Mutations in an antibody Fv against a Hortaea werneckii CENP-V/GFA protein

The target was the CENP-V/GFA domain-containing protein from Hortaea werneckii.

Target sequence: MDLKMHATCHCSAITITAKPPTRRMLECQCSVCYRYGAIWAYYPLDEIAIAKKDGIDTRTYAWSKKNIEFHACGNCHCLMYWYPTDPERIKKMAINARMVVEREDLEGVEIFKEGK

Starting Fv, numbered sequentially along each chain: VH: QVQLPESGPRLVKPSETLSLTCSVSGESISRKSVSWTWIRQHPGKGLEWIGNIDSSGKTDYSPSLKTRLTISIDTSKNQFYLRLNSATAADTAVYYCARMGGIKIINGKDGSTIDVWGQGTTVTVSS VL: DIVMTQSPLSLPVTPGEPASISCRSSQSLLQGNGINYLDWYLQKPGQSPQLLIYLAFTRASGVPDRFSGSGSGTYFTLKISRVEAEDVGVYYCMQTLQSPRTFGQGTKVEIK

Predicted structure:
Amino acid sequence: MDLKMHATCHCSAITITAKPPTRRMLECQCSVCYRYGAIWAYYPLDEIAIAKKDGIDTRTYAWSKKNIEFHACGNCHCLMYWYPTDPERIKKMAINARMVVEREDLEGVEIFKEGK
Amino acid sequence: QVQLPESGPRLVKPSETLSLTCSVSGESISRKSVSWTWIRQHPGKGLEWIGNIDSSGKTDYSPSLKTRLTISIDTSKNQFYLRLNSATAADTAVYYCARMGGIKIINGKDGSTIDVWGQGTTVTVSS
Amino acid sequence: DIVMTQSPLSLPVTPGEPASISCRSSQSLLQGNGINYLDWYLQKPGQSPQLLIYLAFTRASGVPDRFSGSGSGTYFTLKISRVEAEDVGVYYCMQTLQSPRTFGQGTKVEIK
């Protein structure tokens, strides 16, 4: 019931289901995130579901210390989320809020800029 | 582009076997992540799921039809088939073959959806 | 078997108006992962059915934004924000949680 927020890539082959964010979201200004234009909503790994249609997967990119991978739809290239390379050490991920279908699910949630 | 034309006799006599063929084009019927299904629609009525078969030959049948129903697959011909024994007037319907596409779900039970439908073929069971 | 019940069964509309179709299941289609295992199909006059929405809310490829799905558990809604003439036909919900797959009775949408 409370997992009413949906994020999809443009072609709808990859869908994420989660609760609307209760904490502020991050518009990270590091060199890769600035280029992506991403807005990150953070979640524990076990509080989201990811659905992928047959024949479609994400393409990944990792840089620097490679603690996380950025995941884009393999068909339409929309940046969907980042996920830890070692989920035993890092227990959180982030959904790209630009992919949220119903923008009202984000109403009242502050966006915070950080980094350079 | 995947297409699923149905073929077979349009008229079947009561007590005989209703037999239909679905010819899959545009992809291999052996694809593991999908399954192949038959659905029918009685005159002026809604849709009824009949049953399902995957590329390994594993079937799942509607309980109401199970005792009369055989769904089979021939991967060399890229076809799957419907046989419904002991036909009655109640089996008169439009029959569709369809693809049940898989949905991989992380943190959950995998899903499926009917994402490609055939054109449909009308079968009449009458004396 | 999970019984799917649609309402209304007949829905006359004027183009440009919104339309709403409900679907009720005899058992919850919601799983612990937050996914609802329900699909919507449209059968236009003289055509085979086509997928509109899967997993309750996700539009199939090529389906216009005016179609949306919502709901959870045992009650689901398909909405058309502004009906167009090409939207006429019979709409079906189908549960995909368990065998046998079962459809609602259909909702016939037609121009007044």

All structures and effects on binding described here were computed, and none was measured in an experiment.

The first candidate carried light F57D. In the starting design, light Phe57 of CDR-L2 lay against the target strand residues His6 and Thr15. The mutation was predicted to be strongly deleterious, and the starting Fv remained the working design. The variant could not be placed reliably on the target, so its contacts were unknown. Replacing a broad aromatic ring with a short carboxylate probably removed packing and introduced a charge that was costly to shield from water.

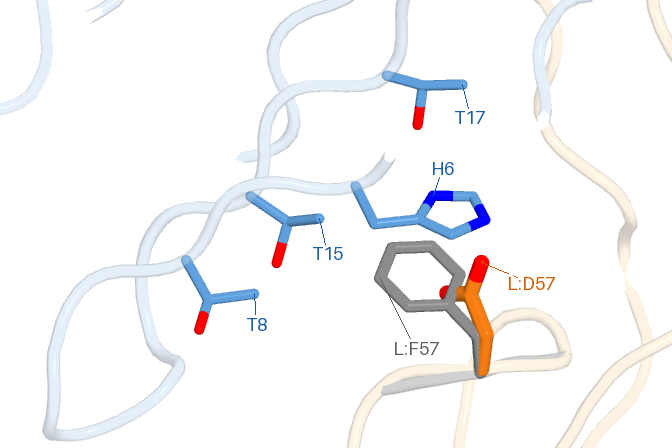
Light F57D is overlaid on the earlier design's pose, with the old side chain in gray, the new one in orange and target His6, Thr8, Thr15 and Thr17 in blue. These views use one predicted model apiece and draw its polar contacts as dashes; only those that persist from model to model count as bonds in the text.

Heavy I106R changed a CDR-H3 isoleucine that touched target Ile50 and shared a backbone hydrogen bond with it. This was predicted to be neutral and was not kept. Arginine preserved both interactions and added hydrogen bonds to the backbone of target Leu45 and Ile48, while light Thr58 settled against target Ser12. Its long aliphatic stem apparently substituted for isoleucine, and the new bonds may only have repaid the cost of desolvating its charged tip.

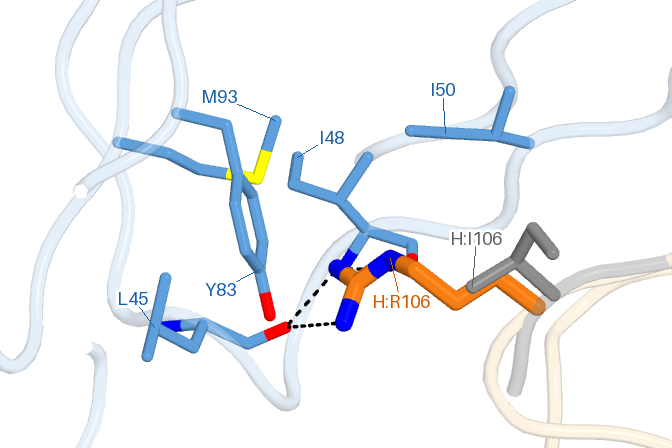
Heavy I106R is shown with target Leu45, Ile48, Ile50, Tyr83 and Met93.

Next came heavy T113D, at a CDR-H3 threonine with no persistent target contact. The candidate came out ahead in the prediction and became the working design. Heavy Asp113 formed a salt bridge with target Lys53, as did heavy Asp115, although the latter also sat near the like-charged target Asp54. Pairing the lysine with acidic side chains seemed to outweigh that repulsion.

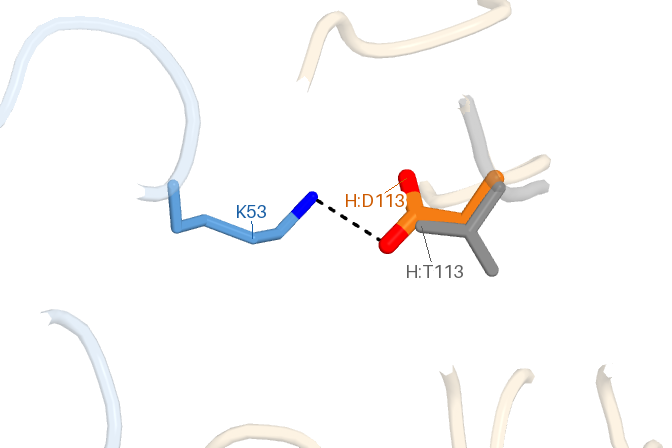
Heavy T113D is shown with target Lys53.

Light R59Y replaced a CDR-L2 arginine that only grazed target Ser12. It underperformed in silico, and the arginine stayed. Tyrosine made the same marginal contact, so the contacts did not explain the loss.

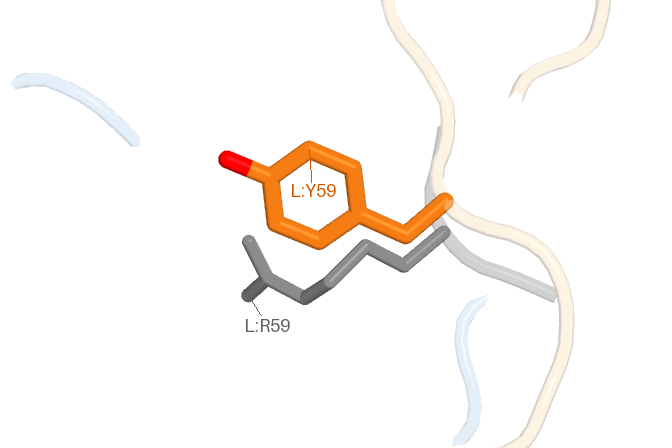
Light R59Y is shown with no target residue near enough to be drawn.

In CDR-L1, light N36D altered an asparagine that had no stable partner on the target. The mutation was predicted to be beneficial and was carried forward. Light Asp36 made a salt bridge with target Lys4, and the backbone of light Gly34 gained a hydrogen bond to the same residue. Aspartate is nearly the same size as asparagine, so the gain probably came from complementing the lysine's charge without needing extra room.

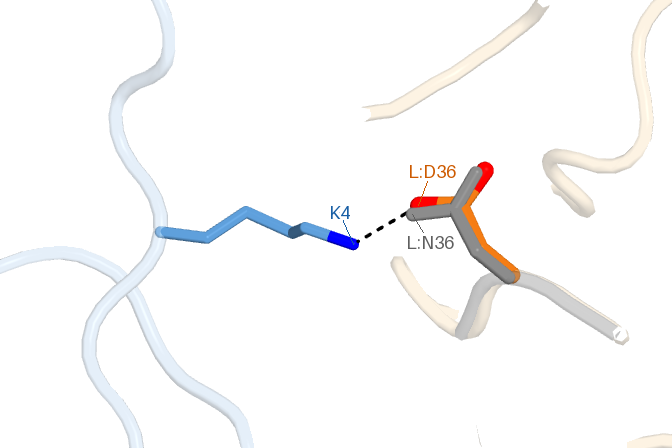
Light N36D appears beside target Lys4.

The following candidate combined heavy I106V with light F57N. Heavy Ile106 had packed against target Ile50 and paired with its backbone, while light Phe57 had covered target His6 and Thr15. The pair came out far behind in the prediction and was dropped. Valine retained the Ile50 interactions, but light Asn57 reached only His6, and heavy Asn107 lost a hydrogen bond it had been making to the backbone of target Leu45. Loss of the aromatic ring was a plausible cause, given light F57D, although neither of these mutations was tested alone.

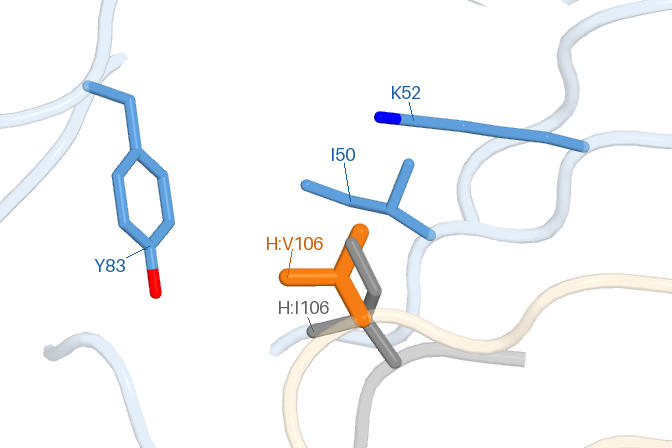
Heavy I106V is shown with target Ile50, Lys52 and Tyr83.

Heavy N107Y exchanged the CDR-H3 asparagine that hydrogen-bonded to the backbone of the target loop residues Leu45 and Ile48. In silico it underperformed by a wide margin, leaving the working design unchanged. Tyrosine rested against target Leu45 and hydrogen-bonded to target Tyr83, but the bonds to the loop backbone were gone. A compact amide probably fitted that backbone in a way the long ring could not reproduce.

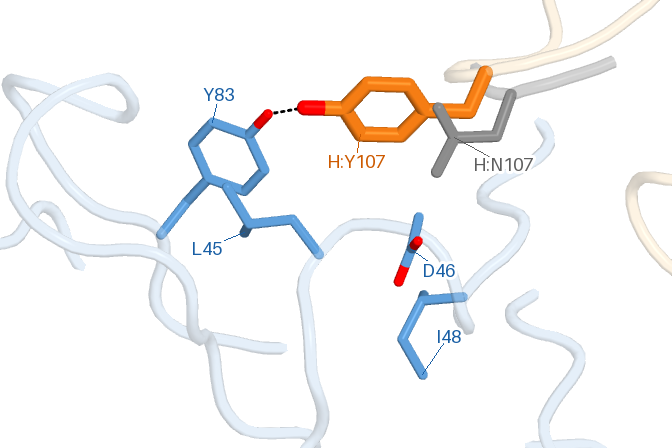
Heavy N107Y is drawn among target Leu45, Asp46, Ile48 and Tyr83.

Heavy D113F and light Y54R were then tried together. Heavy Asp113 had formed a salt bridge with target Lys53, and the framework residue light Tyr54 had lain against that lysine while hydrogen-bonding to the backbone of target Ser12. The combination was predicted to be highly deleterious and was not adopted. Heavy Phe113 touched Lys53, whereas light Arg54 kept only the Ser12 bond. The salt bridges from heavy positions 113 and 115 disappeared, as did hydrogen bonds from heavy Arg31 and Asn107 to the target backbone at Asp54 and Leu45, respectively. Heavy Ser33 gained packing and a hydrogen bond with Asp54. Removing an acid and adding a base near the lysine likely spoiled the charge balance, but the two effects could not be separated.

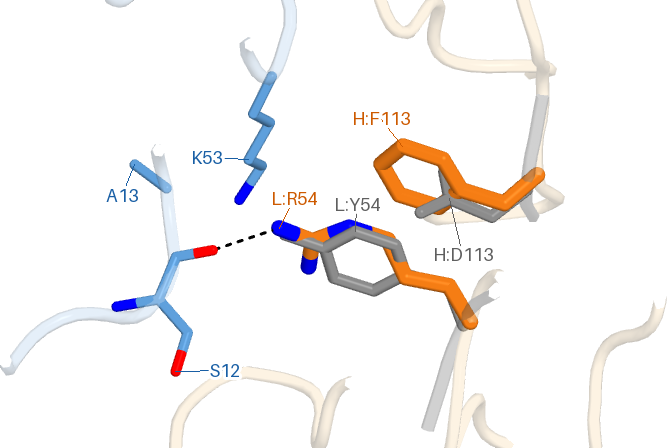
Light Y54R and heavy D113F are shown with target Ser12, Ala13 and Lys53.

Heavy R99N replaced a CDR-H3 arginine that formed a salt bridge with target Asp54 in the working design. This candidate fell far behind in the prediction and was set aside. Its model gave no dependable binding arrangement from which to read new contacts. Asparagine presumably lacked both the reach and the positive charge to take over the pairing.

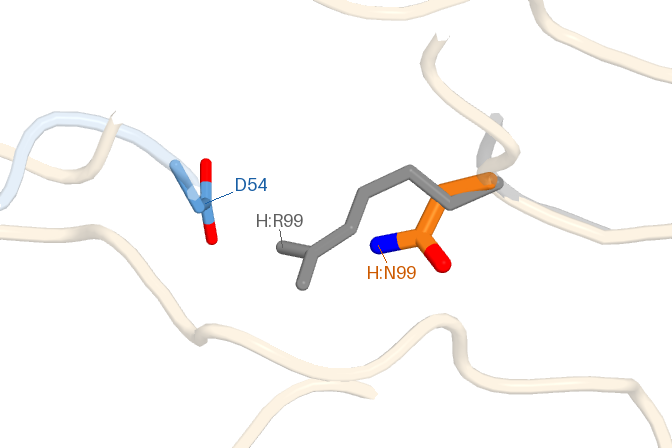
Heavy R99N is superimposed on the earlier design's pose, with target Asp54.

Light T58A shortened a CDR-L2 threonine that made only glancing contact with target Ser12 and Thr15. It outperformed the working design in silico and took its place. Alanine brushed the same residues. Elsewhere, the backbone of light Arg59 gained a hydrogen bond to target Ser12, and heavy Ser33 gained one to target Asp54. Heavy Arg31 lost its bond to the Asp54 backbone, and heavy Asp115 was no longer close to that acid. The smaller side chain may have let the interface settle differently, though its own contacts offered no explanation.

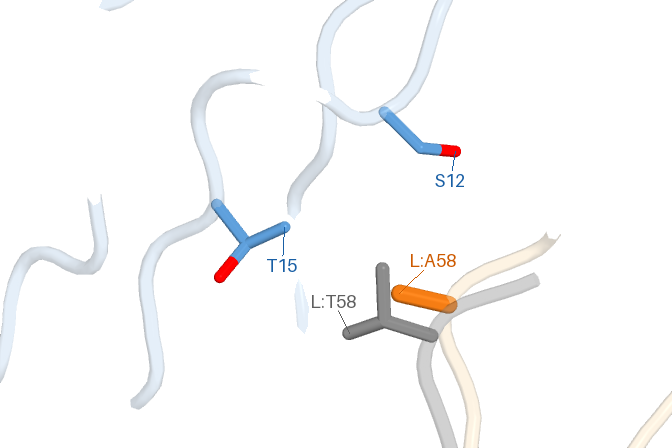
Light T58A appears with target Ser12 and Thr15.

Another candidate paired heavy I106L with light G34Y. Heavy Ile106 still held target Ile50 through packing and a backbone hydrogen bond, and light Gly34 in CDR-L1 offered only its backbone bond to target Lys4. Together the mutations were predicted to be beneficial, and both entered the working design. The earlier interactions survived, and leucine also reached target Tyr83. Light Tyr34 spread across target Thr17, Ala18, Glu47 and Ala49 and hydrogen-bonded to the Glu47 backbone. Covering more target surface probably helped, but the gain could not be assigned to either mutation alone.

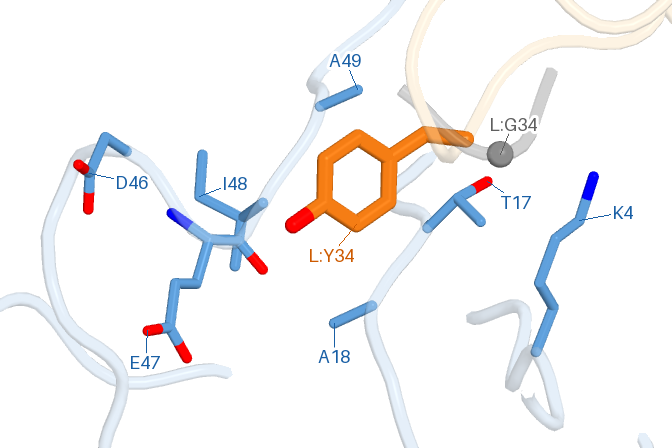
Light G34Y is shown with target Lys4, Thr17, Ala18 and Asp46 through Ala49.

The same positions changed again in heavy L106F with light Y34N. Heavy Leu106 had contacted target Ile50 and Tyr83, and light Tyr34 had covered the patch around target Thr17 and Glu47. This pair underperformed badly in silico and was discarded. Phenylalanine kept leucine's partners. Light Asn34 retained the backbone bond to target Lys4 and leaned against that residue, but gave up the rest of the tyrosine's contacts, while light Ile35 picked up target Thr17. Uncovering the patch likely contributed, and a cost from the bulkier phenylalanine could not be excluded.

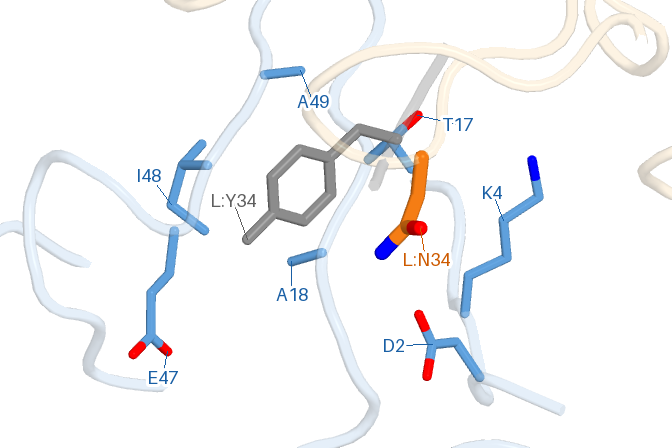
Light Y34N is drawn with target Asp2, Lys4, Thr17, Ala18 and Glu47 through Ala49.

Light Y34D changed only the tyrosine that lay over target Thr17, Ala18, Glu47 and Ala49. It came out behind in the prediction, so tyrosine was retained. Aspartate touched target Lys4 and kept the backbone bond to it, but lost the ring's contacts and sat near the like-charged target Asp2. Light Asn33 gained a hydrogen bond to the backbone of target Asp46. The result suggested that the tyrosine's contacts mattered in their own right, although charge repulsion may have added to the loss.

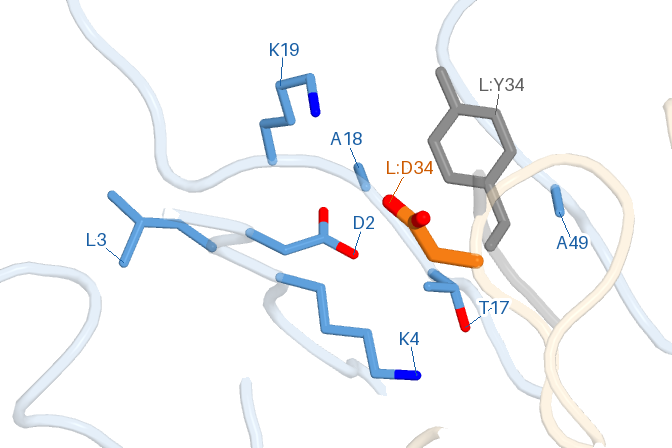
Light Y34D is shown with target residues including Asp2, Lys4, Thr17, Ala18 and Ala49.

Light D36E lengthened the CDR-L1 aspartate that paired with target Lys4. The prediction put it about level with the working design, which kept aspartate. Glutamate made the same salt bridge, suggesting that the flexible lysine could accommodate either length of acid.

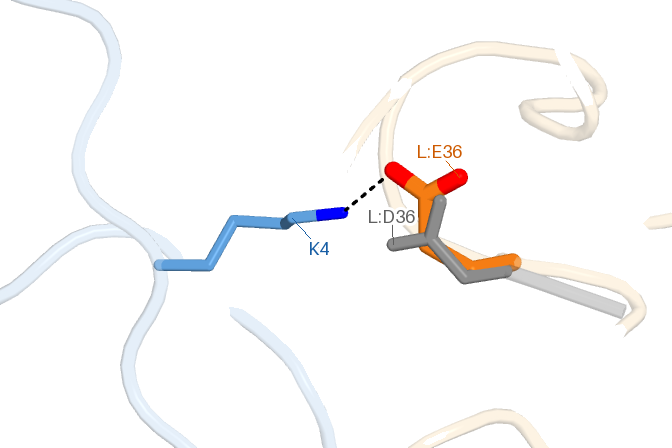
Light D36E is shown beside target Lys4.

The best design overall carried heavy I106L and T113D with light G34Y, N36D and T58A. It came out far ahead of the starting Fv in the prediction, and its interface was modeled with confidence.

Final Fv: VH: QVQLPESGPRLVKPSETLSLTCSVSGESISRKSVSWTWIRQHPGKGLEWIGNIDSSGKTDYSPSLKTRLTISIDTSKNQFYLRLNSATAADTAVYYCARMGGIKILNGKDGSDIDVWGQGTTVTVSS VL: DIVMTQSPLSLPVTPGEPASISCRSSQSLLQGNYIDYLDWYLQKPGQSPQLLIYLAFARASGVPDRFSGSGSGTYFTLKISRVEAEDVGVYYCMQTLQSPRTFGQGTKVEIK

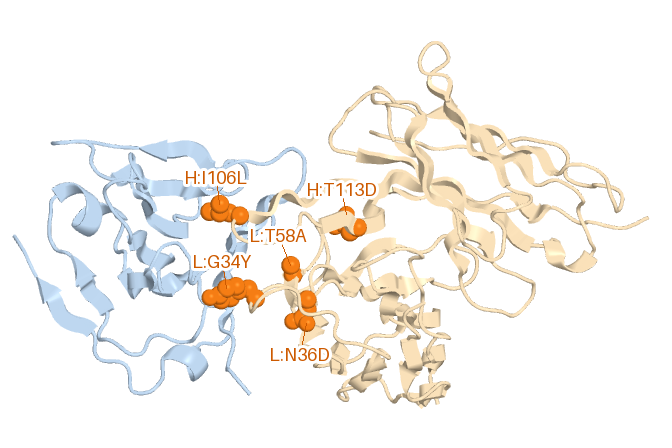
The whole final complex is shown with the target in pale blue, the binder in pale orange and the side chains that differ from the start as orange spheres.

The predictions favored a binder whose CDR-H3 ran along the target from Ile50 to Asp54, paired backbone to backbone through heavy Gly102, Lys104 and Leu106. Heavy position 106 kept that pairing with every side chain tried, and leucine there packed against target Ile50 and Tyr83. At heavy 107, a small amide bonded to the target loop backbone was preferred to tyrosine. Complementary charges surrounded this segment: an acid at heavy 113 joined heavy Asp115 at target Lys53, either acid at light 36 served target Lys4, and arginine was favored at heavy 99 near target Asp54, which also paired with heavy Arg31.

On the light chain, the predictions favored aromatic coverage, with Phe57 over target His6, Thr8 and Thr15 and Tyr34 over the patch around target Thr17 and Glu47. Light Tyr54 against target Lys53 probably belonged in this group, though it was changed only in a pair. Alanine was preferred to threonine at light 58, and arginine to tyrosine at light 59, for unclear reasons. The changes to avoid were trading the contacting rings for small polar residues, removing the charged partners of target Lys53 and Asp54, and giving up hydrogen bonds to the target backbone for extra bulk.